The target was an EthD domain-containing protein from Herpotrichiellaceae.

Target sequence: MSAGRQPYIRISIFIKRKPGTSSEEFHTHWSGVHADVVRSLPGYLHLCKRYTQFHALPEYQDQEKVMGLPVLPFDGIVEIWIESVDKYVRHVSQEDIVKALAADEQQFMTREDAFIMVGYETLEIGEPVPGFA

Starting antibody Fv, with each chain numbered sequentially: VH: EVKLVESGGDLVKPGGSLKLSCAASGFTFKKSILSWVRQTPDKRLEWVATILISAGITYYPDSVKGRFTISRDNAKNTLYLQIDSLKSEDTAIYFCARRESGGPYDYWGQGTSVTVSS VL: DIVMTQSPATLSVTPGDRVSLSCRASQTVDNDLHWYQQKSHESPRLLIKFGDKLESGIPSRFSGSGSGSDFTLSINSVEPEDVGVYYCQNHMVFPLTFGGGTKLEIK

Here is the predicted structure of the unmutated complex.
Amino acid sequence: MSAGRQPYIRISIFIKRKPGTSSEEFHTHWSGVHADVVRSLPGYLHLCKRYTQFHALPEYQDQEKVMGLPVLPFDGIVEIWIESVDKYVRHVSQEDIVKALAADEQQFMTREDAFIMVGYETLEIGEPVPGFA
Amino acid sequence: EVKLVESGGDLVKPGGSLKLSCAASGFTFKKSILSWVRQTPDKRLEWVATILISAGITYYPDSVKGRFTISRDNAKNTLYLQIDSLKSEDTAIYFCARRESGGPYDYWGQGTSVTVSS
Amino acid sequence: DIVMTQSPATLSVTPGDRVSLSCRASQTVDNDLHWYQQKSHESPRLLIKFGDKLESGIPSRFSGSGSGSDFTLSINSVEPEDVGVYYCQNHMVFPLTFGGGTKLEIK
Repeated sequence: MSAGRQPYIRISIFIKRKPGTSSEEFHTHWSGVHADVVRSLPGYLHLCKRYTQFHALPEYQDQEKVMGLPVLPFDGIVEIWIESVDKYVRHVSQEDIVKALAADEQQFMTREDAFIMVGYETLEIGEPVPGFA
Repeated sequence: EVKLVESGGDLVKPGGSLKLSCAASGFTFKKSILSWVRQTPDKRLEWVATILISAGITYYPDSVKGRFTISRDNAKNTLYLQIDSLKSEDTAIYFCARRESGGPYDYWGQGTSVTVSS
Repeated sequence: DIVMTQSPATLSVTPGDRVSLSCRASQTVDNDLHWYQQKSHESPRLLIKFGDKLESGIPSRFSGSGSGSDFTLSINSVEPEDVGVYYCQNHMVFPLTFGGGTKLEIK
């Protein structure tokens, strides 16, 4: 194992707010109601070792470039740390889990516009996440 | 001290309706996920309803879906269970229970008894 | 639905005995399985969460082990106050199902 490689696989899902939803409505619902739904999912706390929401700041998302680089057209990134992609995908693909997530997601985001990236982290500067082993 | 106190259990006829209550104290009620779990005369435990923190999002097993309605009044720190179209199979002690941060049931009430009999 | 099968249905023991209670799921629940104790005329009480994590305030003579579909609750030296019924519960998949229970008695 290389020095600095952190435990778990990280999944990043880039999401866009639902058309007709204000930025405030999106961010409030996502961190409130939707986070509540996620915490309630059977099996989720076992599979998901860390769950964070990256909330894009509207004042930067309204710009075409920041620091000379094009701005990604997303309103947020959900970050999920897991042990196995196959286990996670099988679990969240179960009918009852899909229904619970879809019922809430259609209130504030457009699932069809989401993008995903799957990878791992290496720690180059800073301290490990507390409790990761 | 976390406290959950159920009430409203009664003897009712098949086809009838009943509303159970659970008075809560000792924790932030409005930030808690809550469930009803029943214990039948043969001592089996059965989950029958869950209500989330916001938006009144609810879950039920198929055995009670359409007949049971869980609700909450955050101003009164009270959880409810409306039980309609009662069947003899609904005879049980009904417990309200708090979920530990989306995990297991870490606090249970004492239960309230519902008997469905002709 | 995941069927949770507990065995034995009744376990009669002498104080000081080491005992093991079995819980088997009809399909994997990974570690999202919890154990509850119910004493006579009381409500259930959480003992073990996530298969092997002892709840705060529970005596250390209780322990949990297993993963996937086969789980064990162990009491390394039974005390008279441990008399009651022990339930396992699936929290991995809807509907959230309980086992039928194991009744622990003192001879």

All structures and binding effects described here were predicted by computation, and none was measured.

In step 1, heavy Tyr59→Arg seemed to diminish predicted affinity sharply. Tyr59, in CDR-H2, had only grazed target Val37, Ser40 and Ala100, and the variant could not be placed reliably on the target. A flexible, charged side chain may have suited this largely nonpolar patch poorly. The starting design remained the template.

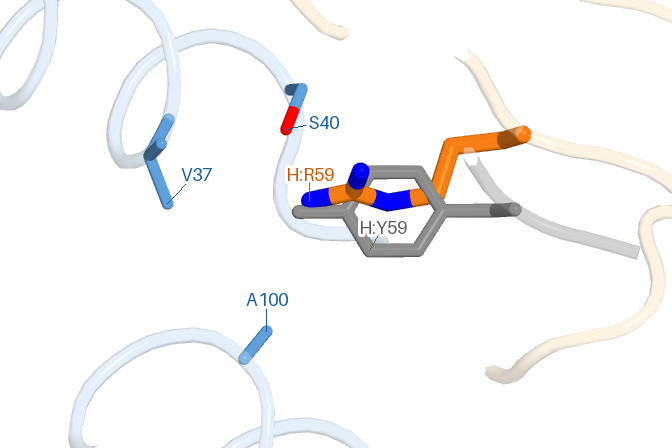
Heavy Tyr59→Arg beside target Val37, Ser40 and Ala100, with the old side chain in gray, the new one in orange and target residues in blue. Only one of the repeated predictions is pictured each time, with dashes for its possible hydrogen bonds; the text follows the consensus of the predictions, so the two can differ.

In step 2, light Phe94→Glu, within CDR-L3, strongly disfavored modelled binding. Phe94 had rested against Pro42 in a target loop, whereas the variant had no dependable binding mode. Aromatic rings stack well on proline, and the loss of that pairing was a plausible cause.

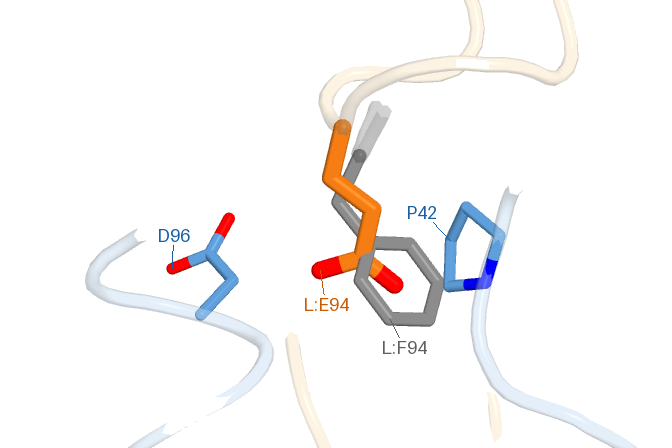
Light Phe94→Glu with target Pro42 and Asp96.

In step 3, the binder bearing heavy Ile33→Val/Gly103→Asn fell far below the template in predicted binding. Ile33 in CDR-H1 had lain against target Ser40, and Gly103 in CDR-H3 had brushed target Leu45. No trustworthy complex emerged, and this step could not separate the effect of shortening one residue from that of enlarging the other.

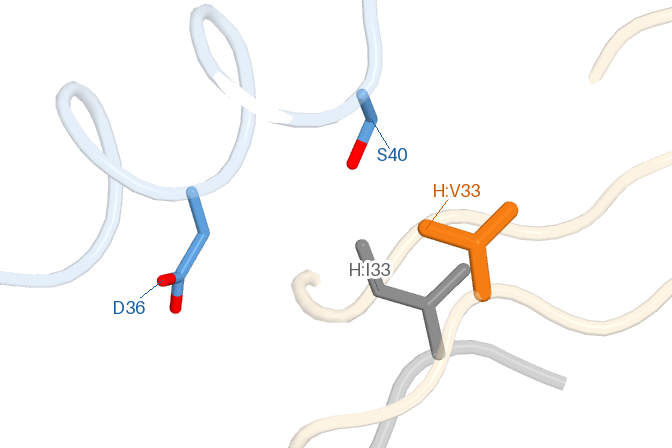
Heavy Ile33→Val with target Asp36 and Ser40.

In step 4, with heavy Ser54→His, the binder was predicted to hold the target much less firmly. Ser54 in CDR-H2 had contacted target Val33 and hydrogen-bonded to target Asp36 through both backbone and side chain. The variant's placement was uncertain. An imidazole was probably too bulky to reproduce the close approach of a hydroxyl to this helix.

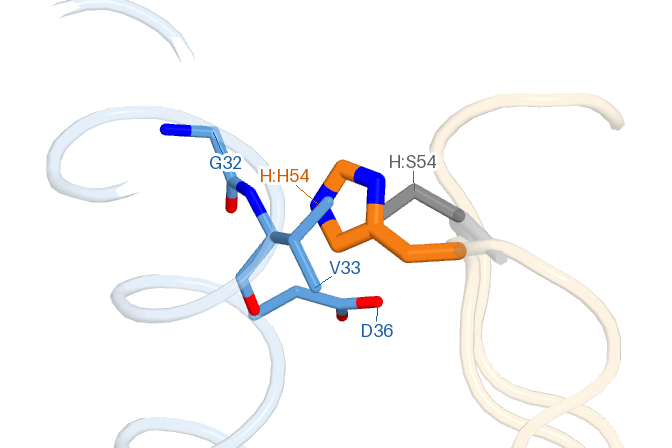
Heavy Ser54→His, laid onto the template's pose, with target Gly32, Val33 and Asp36.

In step 5, heavy Gly102→Glu/light Asn31→Lys appeared to reduce computed affinity greatly. Gly102 in CDR-H3 had made slight contact with target Arg39 and Leu45, and Asn31 in CDR-L1 had leaned on target His46. Although glutamate could in principle pair with Arg39, no credible complex formed. Either of the longer, charged residues could have been responsible.

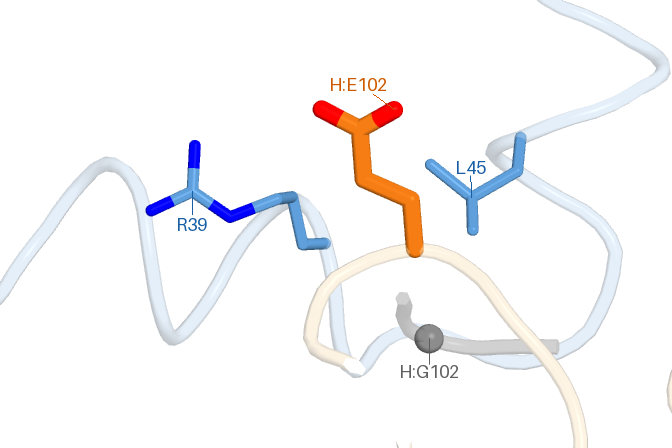
Heavy Gly102→Glu with target Arg39 and Leu45.

In step 6, light Leu96→Phe in CDR-L3 heavily disfavored predicted binding. Leu96 had packed against target Pro42 alongside light Phe94, but the variant found no well-defined position. Hydrophobicity was retained, which suggested that this side of the proline lacked room for a rigid ring.

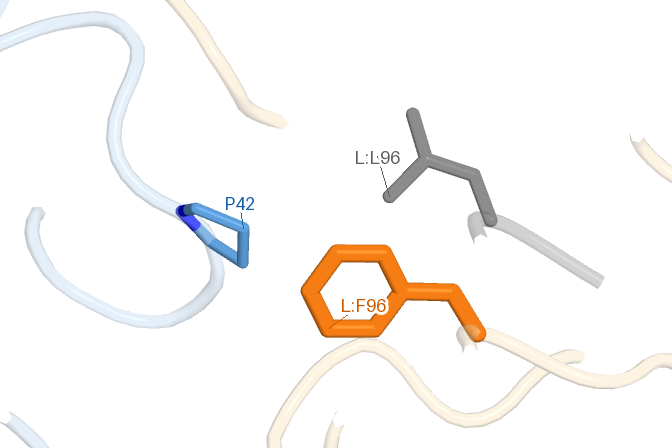
Light Leu96→Phe with target Pro42.

In step 7, the binder bearing heavy Gly103→Asn underperformed the template by a wide computed margin. The glancing contact with target Leu45 gave way to an unresolved binding mode. Glycine may have been needed for clearance or for the conformation of CDR-H3. This mutation was enough to account for step 3, leaving the effect of heavy Ile33→Val unknown.

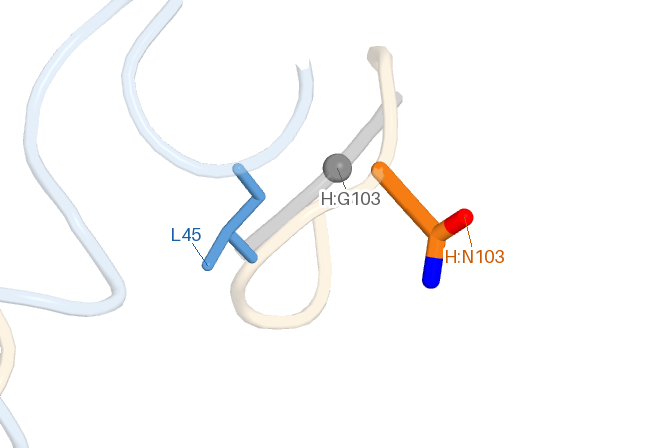
Heavy Gly103→Asn with target Leu45.

In step 8, with light Phe94→Leu, the modelled hold on the target was far weaker. The phenyl ring's contact with target Pro42 was replaced by no reliable arrangement. Since both leucine and glutamate fared badly, the position appeared to need an aromatic face, with nonpolar character alone insufficient.

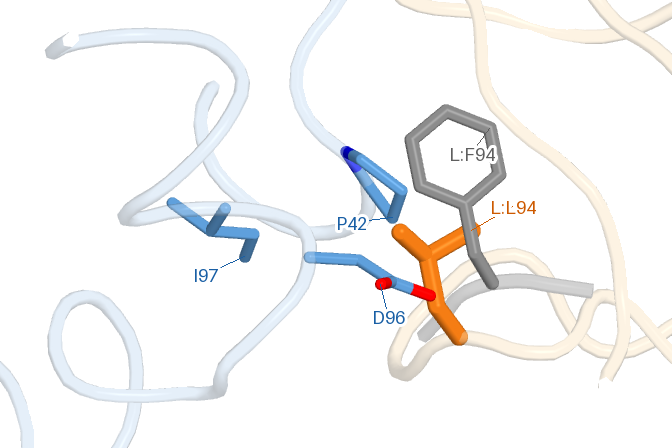
Light Phe94→Leu with target Pro42, Asp96 and Ile97.

In step 9, heavy Tyr59→Phe seemed to lower predicted affinity severely. Only a hydroxyl was removed, yet the variant could not be positioned with confidence. Together with step 1, this pointed to a preference for tyrosine itself, although its faint contacts with target Val37, Ser40 and Ala100 did not explain why.

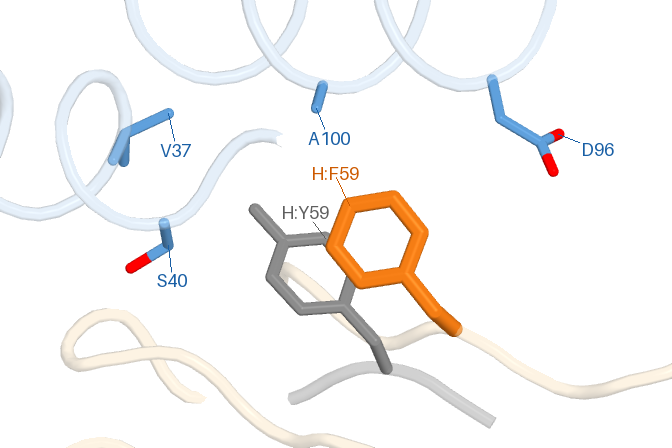
Heavy Tyr59→Phe with target Val37, Ser40, Asp96 and Ala100.

In step 10, heavy Ile33→Arg/light Phe94→Trp favored modelled binding to the target. Where Ile33 had contacted target Ser40, Arg33 lay against target Asp36 and formed a salt bridge with it, despite approaching the like charge of target Arg39. Trp94 kept the contact with target Pro42 and extended to Asp96 and Ala100 on a target helix.

Elsewhere, heavy Ile57 gained contact with target Val37, while light Asp30 hydrogen-bonded to target His46 and light Asp32 settled against it. Heavy Ser54 lost its backbone hydrogen bond to target Asp36. The charge pair and the broader ring were both plausible contributors, but neither mutation was tested alone. The double mutant became the template.

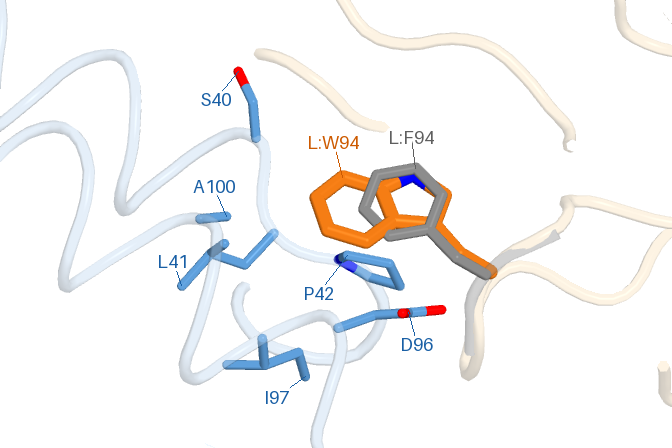
Light Phe94→Trp with target Ser40, Leu41, Pro42, Asp96, Ile97 and Ala100.

In step 11, the binder bearing heavy Arg99→Ser was predicted to perform much like the template. Arg99 in CDR-H3 had only skimmed target Ser40, and serine made no lasting contact. Heavy Tyr59 gained packing against target Ala100, as did light Trp94 against target Ile97. However, light Asp30 lost its hold on target His46, and light Asp32 lost its hydrogen bond to the target Gly43 backbone. These shifts may have offset one another, and the mutation was not retained.

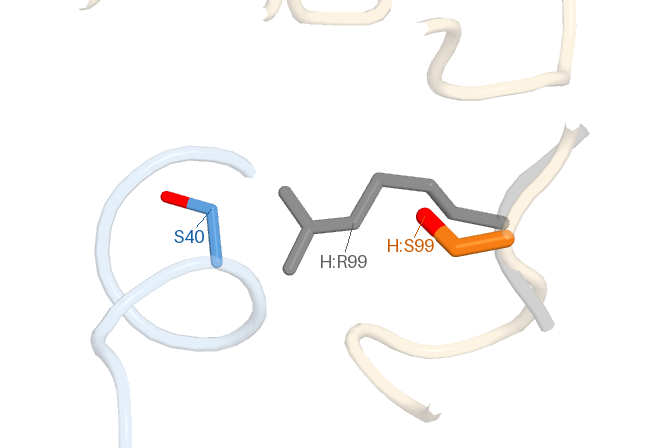
Heavy Arg99→Ser with target Ser40.

In step 12, with heavy Ile53→Leu, the binder was expected to hold the target about as firmly. Both residues at this CDR-H2 position packed against target Asp36 and hydrogen-bonded to it through the backbone. Such a bond need not depend on side-chain branching, which probably explained the tolerance. The template was unchanged.

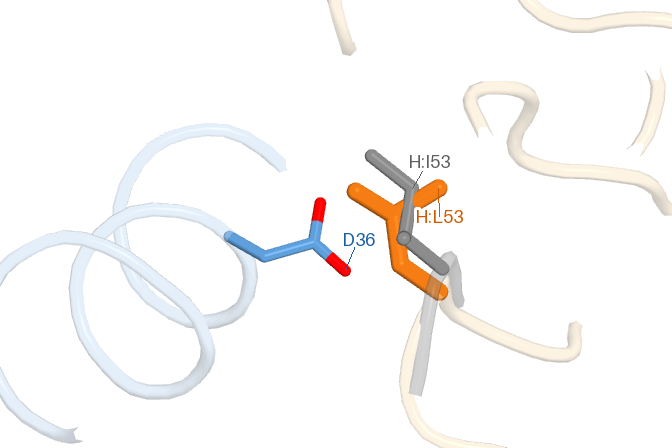
Heavy Ile53→Leu with target Asp36.

In step 13, heavy Ile57→Leu appeared to diminish computed affinity drastically. Ile57 in CDR-H2 had nestled against Val33 and Val37, a turn apart on a target helix, whereas the variant had no convincing placement. The residues are isomers, so the β-branched shape of isoleucine probably mattered for fitting the valines or supporting the loop.

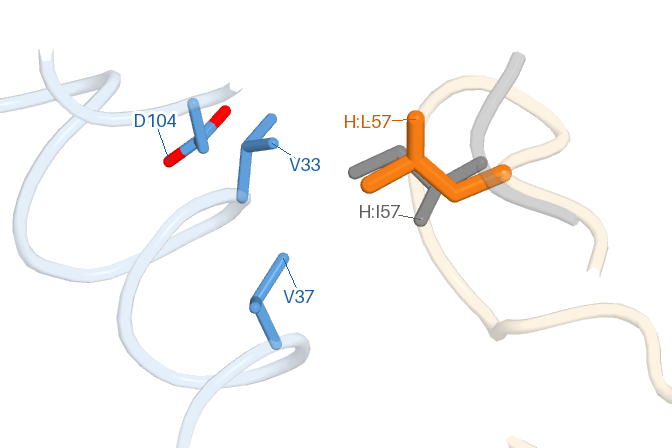
Heavy Ile57→Leu with target Val33, Val37 and Asp104.

In step 14, light Val93→Tyr in CDR-L3 favored predicted binding. Valine had scarcely reached target Pro42 and Gln94, while tyrosine packed against target His91 and Gln94. The longer aromatic side chain presumably bridged a gap and offered a flat surface to the imidazole and amide groups. The mutation was added to the template.

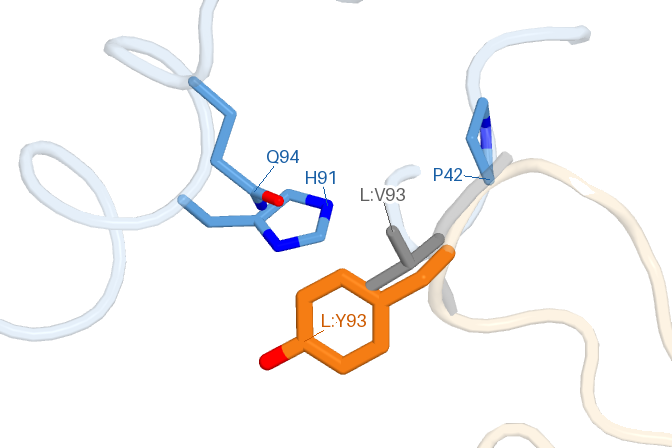
Light Val93→Tyr with target Pro42, His91 and Gln94.

In step 15, the binder bearing heavy Ile53→Lys outperformed the template in modelled binding. Lysine preserved the packing and backbone hydrogen bond with target Asp36, and brought its charge near target Arg39. No new salt bridge appeared, so the contacts did not explain the gain. Because leucine had been neutral, a general attraction to Asp36 was one possibility. This mutation also entered the template.

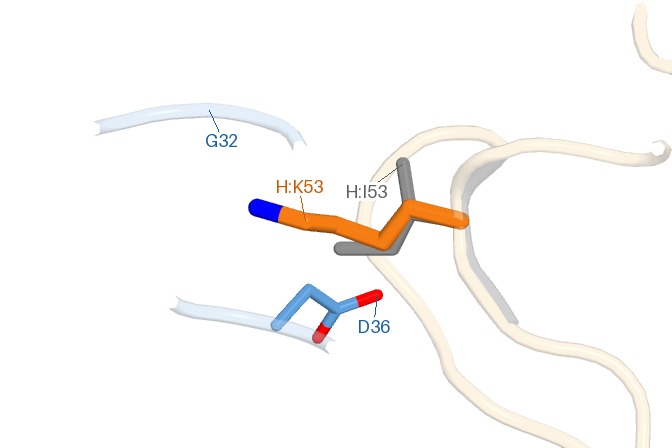
Heavy Ile53→Lys with target Gly32 and Asp36.

In step 16, with heavy Leu52→Ile, the binder was predicted to hold the target less firmly. Leu52 in CDR-H2 had spanned target Asp36, Val37 and Ser40, but isoleucine reached only Asp36 and Val37. Heavy Ser101 gained a backbone hydrogen bond to target Arg39, while light Asp30 lost packing against target Lys87 and light Met92 against target His46. Branching nearer the backbone may have spoiled the fit along the helix, and leucine was kept.

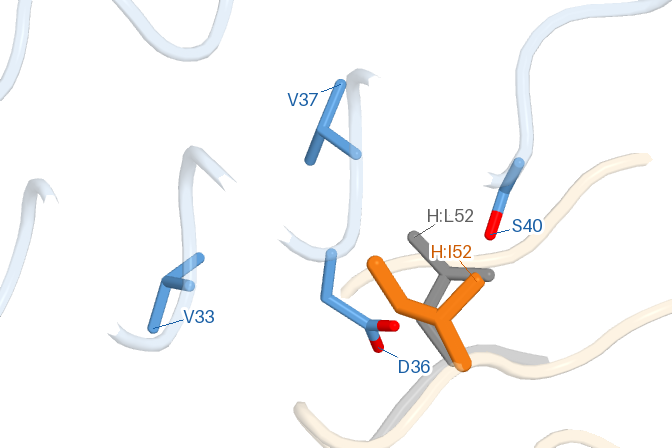
Heavy Leu52→Ile with target Val33, Asp36, Val37 and Ser40.

The best design was the template from step 15, carrying heavy Ile33→Arg/Ile53→Lys and light Val93→Tyr/Phe94→Trp. Its predicted binding was far better than that of the starting design, and its interface was modelled with moderate confidence.

Final sequence: VH: EVKLVESGGDLVKPGGSLKLSCAASGFTFKKSRLSWVRQTPDKRLEWVATILKSAGITYYPDSVKGRFTISRDNAKNTLYLQIDSLKSEDTAIYFCARRESGGPYDYWGQGTSVTVSS VL: DIVMTQSPATLSVTPGDRVSLSCRASQTVDNDLHWYQQKSHESPRLLIKFGDKLESGIPSRFSGSGSGSDFTLSINSVEPEDVGVYYCQNHMYWPLTFGGGTKLEIK

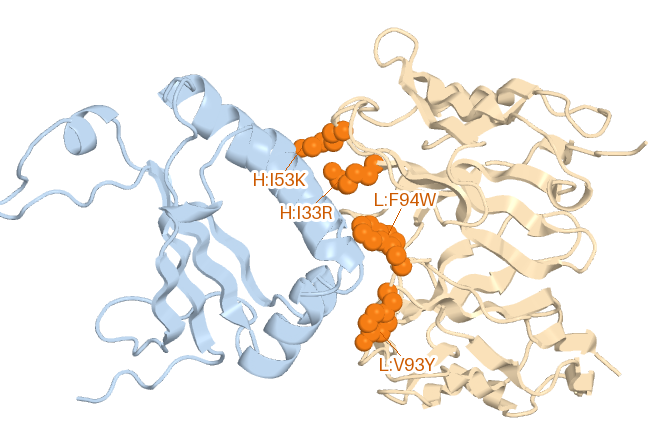
The whole final complex, with the target in pale blue, the binder in pale orange and side chains that differ from the start as orange spheres.

Overall, the predictions favored a heavy chain that met target Asp36 with positive charge and the neighboring valines with closely fitted aliphatic groups. Heavy Arg33 supplied the salt bridge and heavy Lys53 a backbone hydrogen bond, both tolerating nearby target Arg39. Leucine was preferred at heavy 52 and isoleucine at heavy 57.

On the light chain, the predictions favored aromatic residues at 93 and 94: tyrosine against target His91 and Gln94, and tryptophan across target Pro42, Asp96 and Ala100, although tryptophan was tested only together with heavy Arg33. Light Asp30 paired with target Lys87 and His46, and light Asp32 and His91 hydrogen-bonded to the target Gly43 backbone. Light Asn31, Phe50 and Met92 packed around target His46.

The predictions disfavored nonaromatic residues at light 94, added bulk at heavy Ser54, heavy Gly103 or light Leu96, replacement of heavy Tyr59, and the paired introduction of charges at heavy 102 and light 31. Even exchanges between leucine and isoleucine were predicted to be costly at heavy 52 and 57, where side-chain shape appeared to determine the fit to the target helix.